# Designing an antibody Fv against a LuxR-type helix-turn-helix domain

The target is a LuxR-type helix-turn-helix domain-containing protein from Burkholderiaceae; the sequence shown may be one domain of it.

Target: MHVGNSTGRHRPKALPSVHSPPAKASLSARELTIAQLVISGRSSKEIAKALAISPATVRKHRENIFRRVGVHSAVQLSVWWSQP

Starting Fv: VH: QVQLLESGAVLARPGTSVKISCKASGFTFSRYAMHWVKQRPGQGLEWIGGNYIAFGRTMYDPKFQGRVTITADTSTSTVFMELSSLRSEDTAVYYCARGNIFSNDYWGQGTLVTVSS VL: DIQMTQSPSSLSASVGDRVTITCKASQDVFNFLSWYQQKPEKAPKSLIYYASRLADGVPSRFSGSGSGTDYTLTISSLQPEDFATYYCLQIFFLLATFGGGTKVEIK

Modelled complex:
């Protein structure tokens, strides 16, 4: 899952990107659940209600998810989540 | 083109184990989930579990927890399902399917497992 | 765990009929619900994903709708090749559950 020094088979690039997003395996099960709900268009308050946690906790998880994935919006997260 | 090619039919005795395989090609294997789905003769579809390669996780329906093991070999792009302590109700067709966040978009041809005394 | 109740379990219809099949989830599945068609001795085929999006190559007579716990597959004008069994599937984060299926038979 680590984007390492593997050579050349994918898209003839010799080196991994400095800004490679973390592998999805780095997200916790709770974070992946929150990511899925963010992609569905739910607000932090709606997610908090669905998961029985505080909206502040949801916002913290959301910030962590965006930072770890390397995205800035729910739309970008949806693109990252979707495989080609 | 995406292909999922399952291993051949199996005839097994009760109490034994079976391990079947699904070889994937035509896509980046590590980016997708690989699911196993059971269908008994004349019955509906039943999700067994999935190997979420990108997430490093394997999940099972509680009904199969403890008797089934799903693994993946990324070097051969192959997912496996092993079912132990076989009984007559395990006689079924077993499908592998490629999953994304939204759906199971490609399916193998199915593997018939027959458990007979 | 999320339970899926699909109805009806079977129906008889004629070519040209409008057919409606429903799935009810025991809790909100946030539109992470998909529909599949299965013909005898064949693997299932994806029809609809994310509640309402048509899978590639699926005729426009198929449509999906719904939200929350209630989801519907509609075939606007049934064709001879549409006699099959239909399944809904929810995949809400790493766990999945099929509905019981709906067999659509020729009247």

The initial site centres on the target helix running through A29, T33, Q36, L37 and S40, with W81 and the C-terminal tail alongside. Numbering is sequential along each chain, and binder residues are marked VH or VL. Each variant is built on the incumbent, the best design so far. All structures and binding effects are computed, with a model scoring each interface, and none is measured.

## 1. VL F32G and F92I

Problem: What follows from F32G in CDR-L1 together with F92I in CDR-L3?

Solution: The variant is inferior by the score and has no reliable pose. Both original rings lie against target Q36, with VL F32 also reaching S40 and VL F92 reaching L37. Losing that cover may unseat the Fv, but the replacements cannot be judged separately.

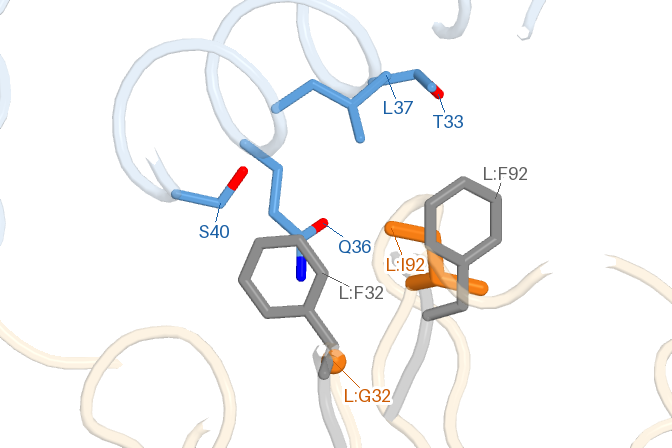
VL F32G and F92I near target T33, Q36, L37 and S40, with old side chains gray, new ones orange and target residues blue. Dashes in these pictures mark polar contacts in a single prediction; the text follows the consensus of the predictions, so the two can differ.

## 2. VL F32P

Problem: Can proline stand in for VL F32?

Solution: This replacement is predicted to diminish binding, and the model cannot place the Fv with confidence. Proline offers no aromatic face to target Q36 and S40 and constrains the loop backbone; either could matter.

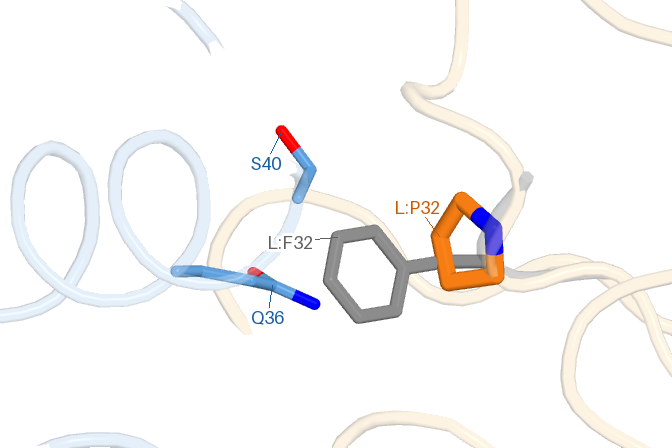
VL F32P, laid onto the earlier pose, beside target Q36 and S40.

## 3. VL F30L and F32D

Problem: How does CDR-L1 respond to F30L combined with F32D?

Solution: By the score the pair is inferior, again without a dependable pose. In the incumbent, VL F30 rests on target L37, R42 and A50. Leucine stays hydrophobic, whereas aspartate puts a charge where a ring meets Q36 and S40. Position 32, altered in every variant so far, is the likelier culprit.

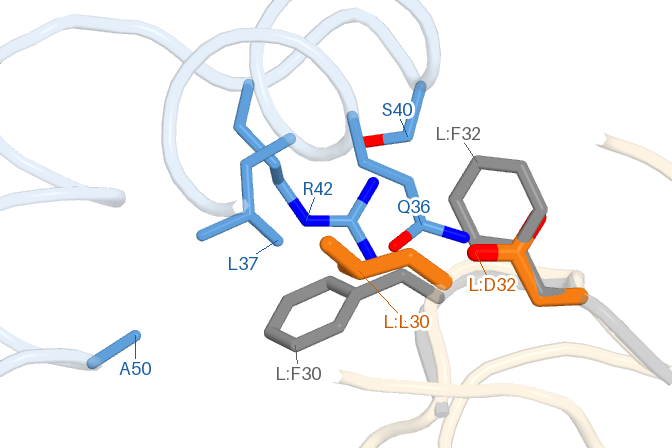
VL F30L and F32D, laid onto the earlier pose, near target Q36, L37, S40, R42 and A50.

## 4. VH R57I and N104L

Problem: What do R57I in CDR-H2 and N104L in CDR-H3 accomplish?

Solution: The score is essentially unchanged, so the incumbent stays. As the pose shifts, VH 57 trades target A29 for L32, and VH F55 picks up target L27. Neither residue at VH 104 touches the target steadily. The new hydrophobic contacts bring no evident net gain.

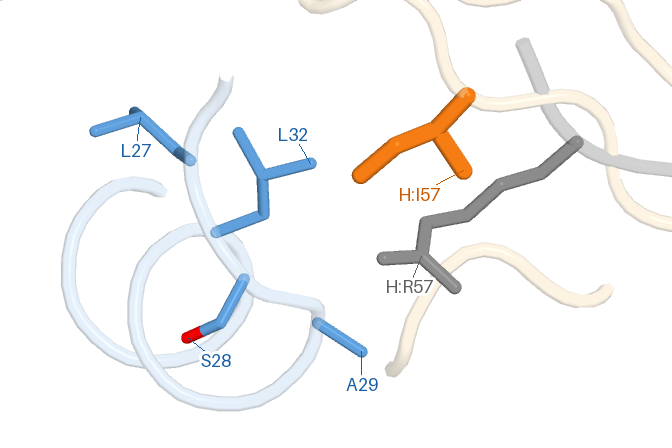
VH R57I near target L27, S28, A29 and L32.

## 5. VH F102Y and VL F92V

Problem: What happens when VH F102 gains a hydroxyl and VL F92 shrinks to valine?

Solution: The variant is far superior by the score and becomes the incumbent. VH Y102 grazes target I39, S78 and S82, where phenylalanine has no stable contact. VL V92 only brushes target Q36 and gives up L37, which VL F93 takes over as the pose shifts. Such light contacts hardly explain the gain; better overall seating may, and neither replacement earns sole credit.

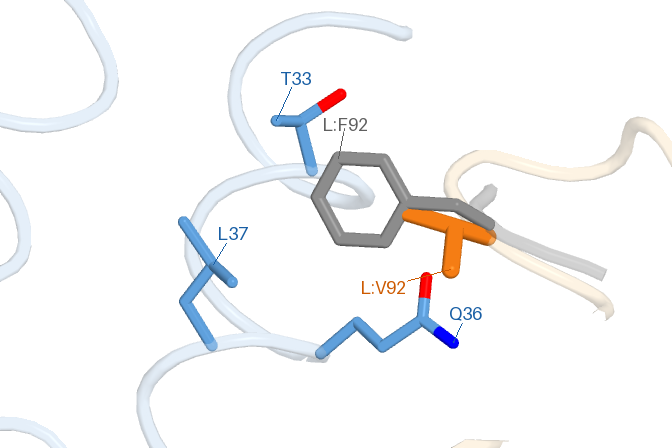
VL F92V near target T33, Q36 and L37.

## 6. VH R31K and F55W

Problem: What comes of the like-for-like pair R31K in CDR-H1 and F55W in CDR-H2?

Solution: Together they are predicted to diminish binding sharply. Lysine loses the arginine's hydrogen bond to target Q83 and rests on P84. Tryptophan keeps target K24, L32 and W81, but VH I101 loses Q36 and I39, and VH A54 loses K24. New CDR-L3 contacts with target A29 and L51 apparently do not compensate.

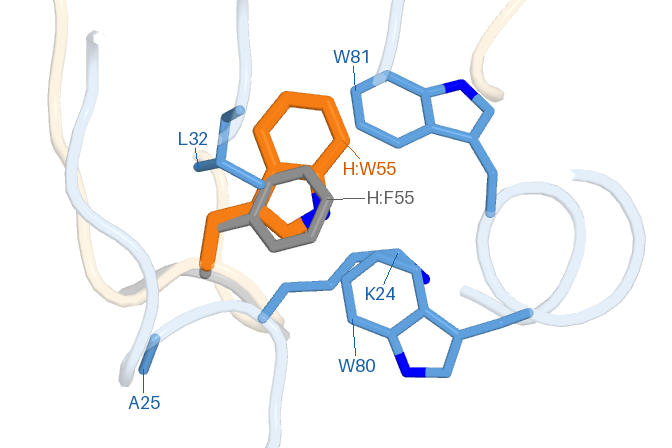
VH F55W among target K24, A25, L32, W80 and W81.

## 7. VH I101L and VL F32H

Problem: How does the Fv fare with leucine at VH 101 and histidine at VL 32?

Solution: It is far inferior by the score, and no trustworthy pose emerges. VH I101 ordinarily sits against target Q36, I39 and W81, and VL F32 against Q36 and S40. Altered branching and a smaller, more polar ring may disturb this shared patch, though their effects are not separated.

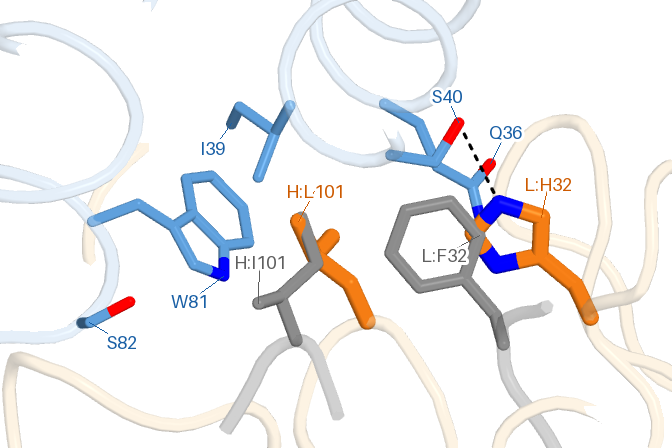
VH I101L and VL F32H near target Q36, I39, S40, W81 and S82.

## 8. VL F30L

Problem: What does VL F30L do alone?

Solution: It is predicted to boost binding and is carried forward. Leucine keeps target A50 and replaces the ring's packing on L37 and R42 with a backbone hydrogen bond to R42. The pose shifts: VH R31 gains target V79 and backbone hydrogen bonds with S82, while CDR-H2 contacts with K24 and the salt bridge from VL D28 to target R42 disappear. The smaller side chain may let the Fv settle better. This strengthens the suspicion of F32D in variant 3, although the background differs.

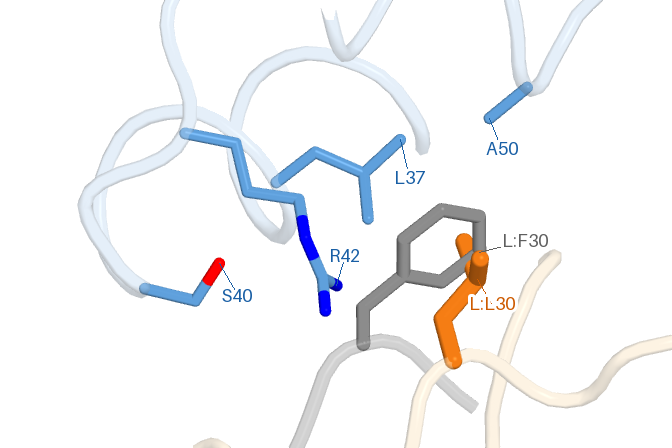
VL F30L near target L37, S40, R42 and A50.

## 9. VL Y49F

Problem: Does the hydroxyl of framework residue VL Y49 matter?

Solution: Predicted binding is about the same, and tyrosine stays. Either ring lies against target P84, suggesting that the aromatic surface supplies this contact.

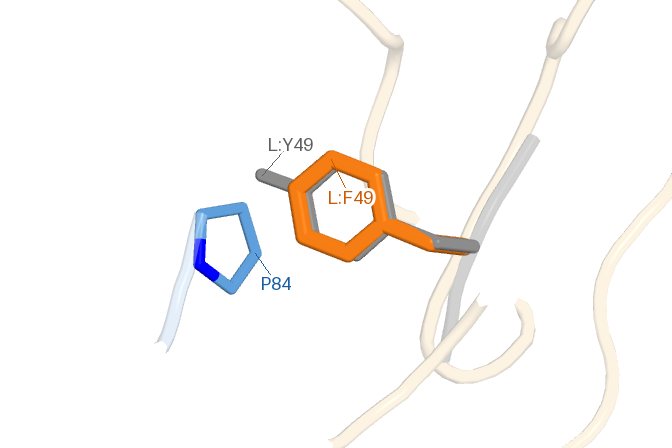
VL Y49F beside target P84.

## 10. VH I101V and VL L94F

Problem: What results from trimming VH I101 to valine while enlarging VL L94 to phenylalanine?

Solution: The score rates this variant far inferior. Valine retains the backbone hydrogen bonds with target Q36 and S82, but loses S40 and Q83 while adding packing on Q36. VL F94 leaves target A29 and T33, keeps L32, and reaches Q36 and W81. The ring may crowd the patch that VH 101 occupies, or valine may underfill it.

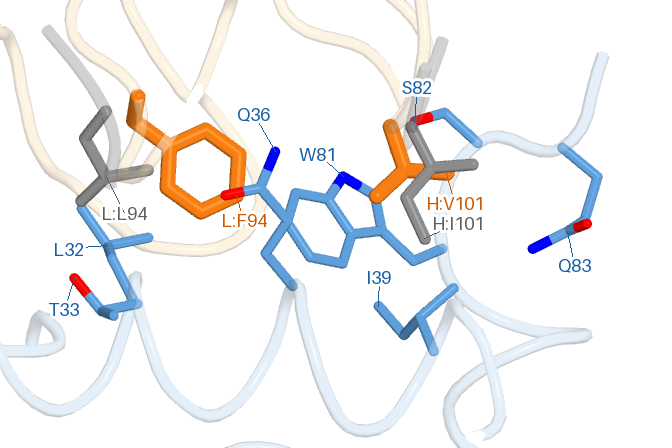
VH I101V and VL L94F near target L32, T33, Q36, I39, W81, S82 and Q83.

## 11. VH N100Y

Problem: What does a tyrosine do at VH 100 in CDR-H3?

Solution: A large drop in binding is predicted. Asparagine lies against target P84 and makes a backbone hydrogen bond with W81. Tyrosine instead meets target R42 in a different pose, suggesting that the original arrangement cannot accommodate its bulk.

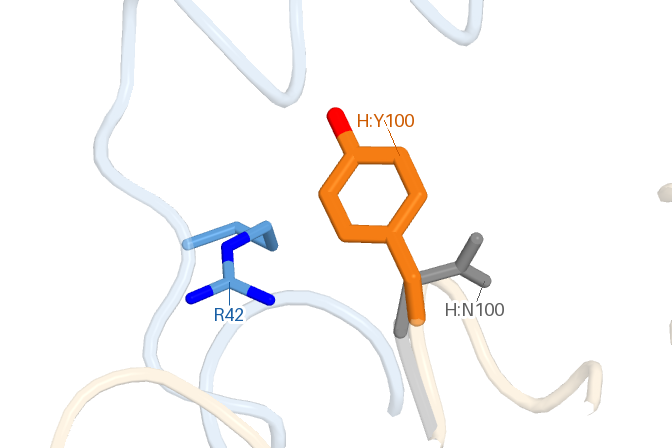
VH N100Y beside target R42, with the old binder laid onto the new pose.

## 12. VH S30T and R31G

Problem: How does CDR-H1 take S30T together with R31G?

Solution: The pair is superior by the score and joins the incumbent. Serine only skims target V18 and W80, whereas threonine, with its extra methyl, settles against W80. Glycine gives up target V79 but preserves the backbone hydrogen bonds with S82, which need no arginine side chain. Either replacement could supply the gain.

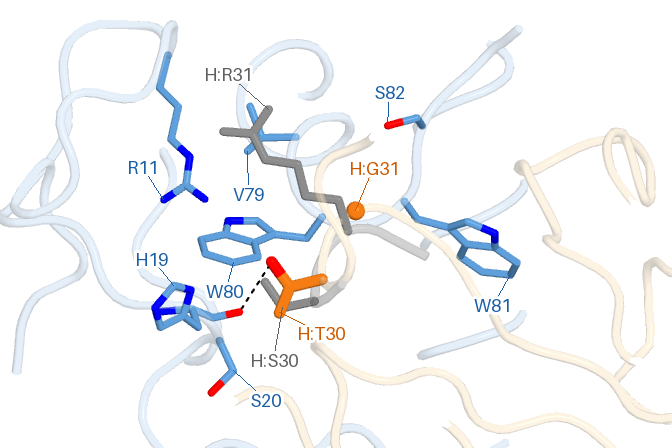
VH S30T and R31G near target H19, S20, V79, W80 and S82.

## 13. VH A54Y

Problem: What happens when VH A54 in CDR-H2 grows into tyrosine?

Solution: This is predicted to diminish binding greatly. Alanine fits against target W80. Tyrosine appears in another pose altogether, touching target A29 and R30 and hydrogen bonding with R30 and T33. There is probably too little room beside W80 for the ring.

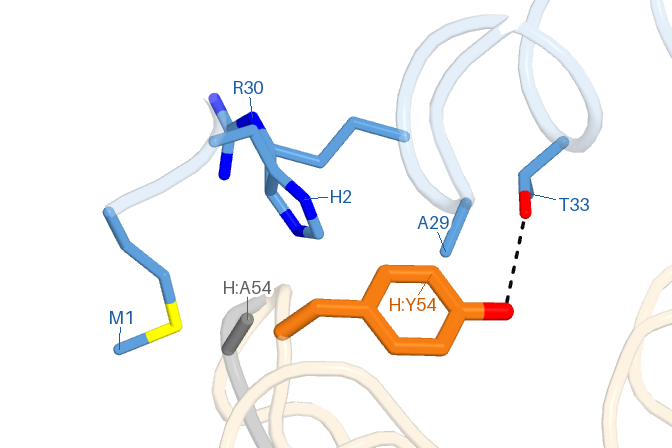
VH A54Y near target A29, R30 and T33, with the old binder laid onto the new pose.

## 14. VH G56L and VL L94G

Problem: What if a leucine is added at VH 56 and another removed at VL 94?

Solution: The exchange is predicted to boost binding, giving a new incumbent. VH G56 scarcely reaches target S26, while leucine covers P21, A25 and S26, and VH A54 gains P22. VL G94 surrenders target A29 and L32 and just brushes T33. Hydrophobic packing on the N-terminal loop is a plausible cause, but it is not isolated.

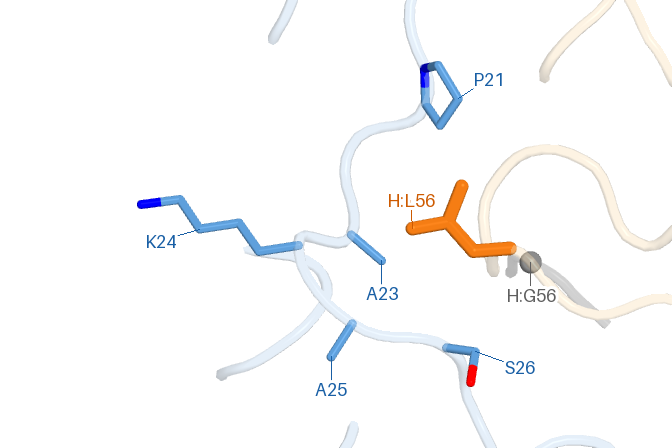
VH G56L near target P21, A23, K24, A25 and S26.

## 15. VH N100R and Y102F

Problem: How does CDR-H3 respond to N100R combined with Y102F?

Solution: By the score, the variant is far inferior. Arginine hydrogen bonds to the target S82 backbone but loses the asparagine's W81 and P84 contacts. VH F102 keeps target S40 and loses P84. CDR-H1 gains target H19 and S20, yet relinquishes W80 and its bonds with S82. As in variant 11, bulk at VH 100 may be disruptive, though the missing hydroxyl could contribute.

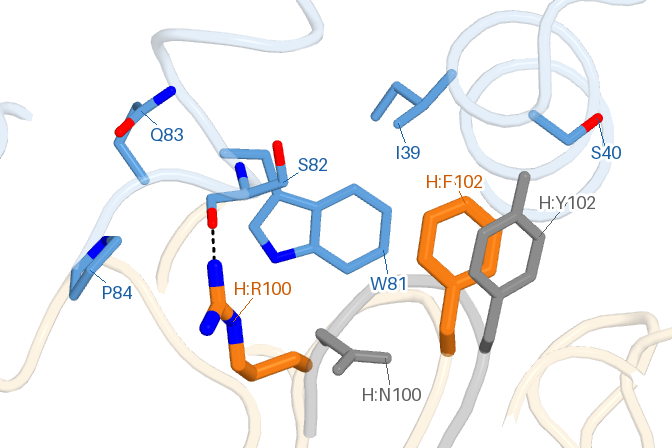
VH N100R and Y102F near target S40, W81, S82, Q83 and P84.

## 16. VH F55L

Problem: Can leucine take the place of VH F55?

Solution: Predicted binding is much diminished. Phenylalanine fills a hydrophobic pocket of target L27, L32, V69, L77, W80 and W81, with a main-chain hydrogen bond to L27. Leucine retains only the packing on L27 and W81, and neighbouring CDR-H2 residues lose target P22, A25 and L32 while gaining S28. It seems unable to fill the pocket as the flat ring does.

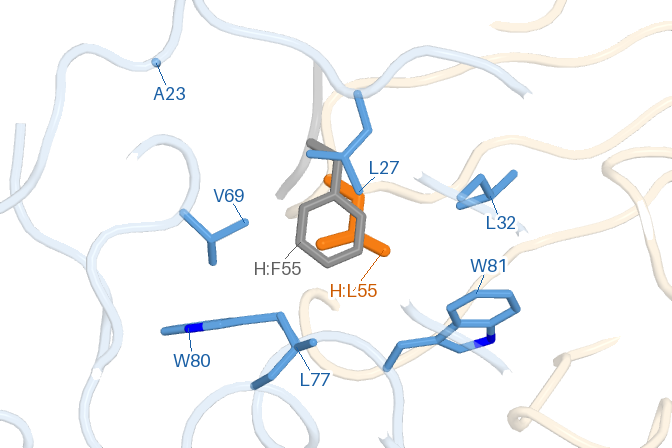
VH F55L among target L27, L32, V69, L77, W80 and W81.

## What this target wants

The best design is variant 14, carrying VH S30T, R31G, G56L and F102Y with VL F30L, F92V and L94G. It is far superior to the start by the score, and its interface is predicted with confidence.

Final Fv: VH: QVQLLESGAVLARPGTSVKISCKASGFTFTGYAMHWVKQRPGQGLEWIGGNYIAFLRTMYDPKFQGRVTITADTSTSTVFMELSSLRSEDTAVYYCARGNIYSNDYWGQGTLVTVSS VL: DIQMTQSPSSLSASVGDRVTITCKASQDVLNFLSWYQQKPEKAPKSLIYYASRLADGVPSRFSGSGSGTDYTLTISSLQPEDFATYYCLQIVFGLATFGGGTKVEIK

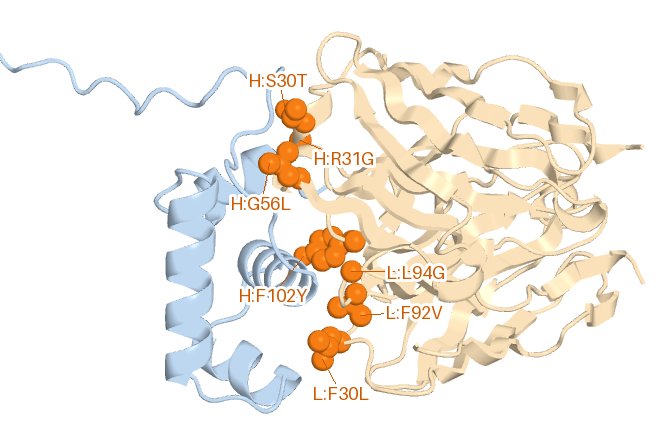
The final complex, with the target pale blue, the binder pale orange and side chains that differ from the start as orange spheres.

The predictions favor phenylalanine at VH 55 in the pocket lined by target L27, L32, W80 and W81. Around it, they favor a small VH A54 and VH T30 against target W80, and hydrophobic VH L56 on the N-terminal loop. At the target's tail, the preferred arrangement has compact VH N100, VH Y102 on P84, and backbone hydrogen bonds from VH G31 and I101 to S82.

Along the target helix bearing Q36 and S40, the predictions favor keeping VH I101 and aromatic VL F32, with leucine at VL 30 and small residues tolerated at VL 92 and 94. They disfavor bulk at VH 54 and 100, leucine at VH 55 and proline at VL 32. Every other replacement of VH F55, VH I101 or VL F32 also scores worse, but only in pairs, so those warnings are less certain.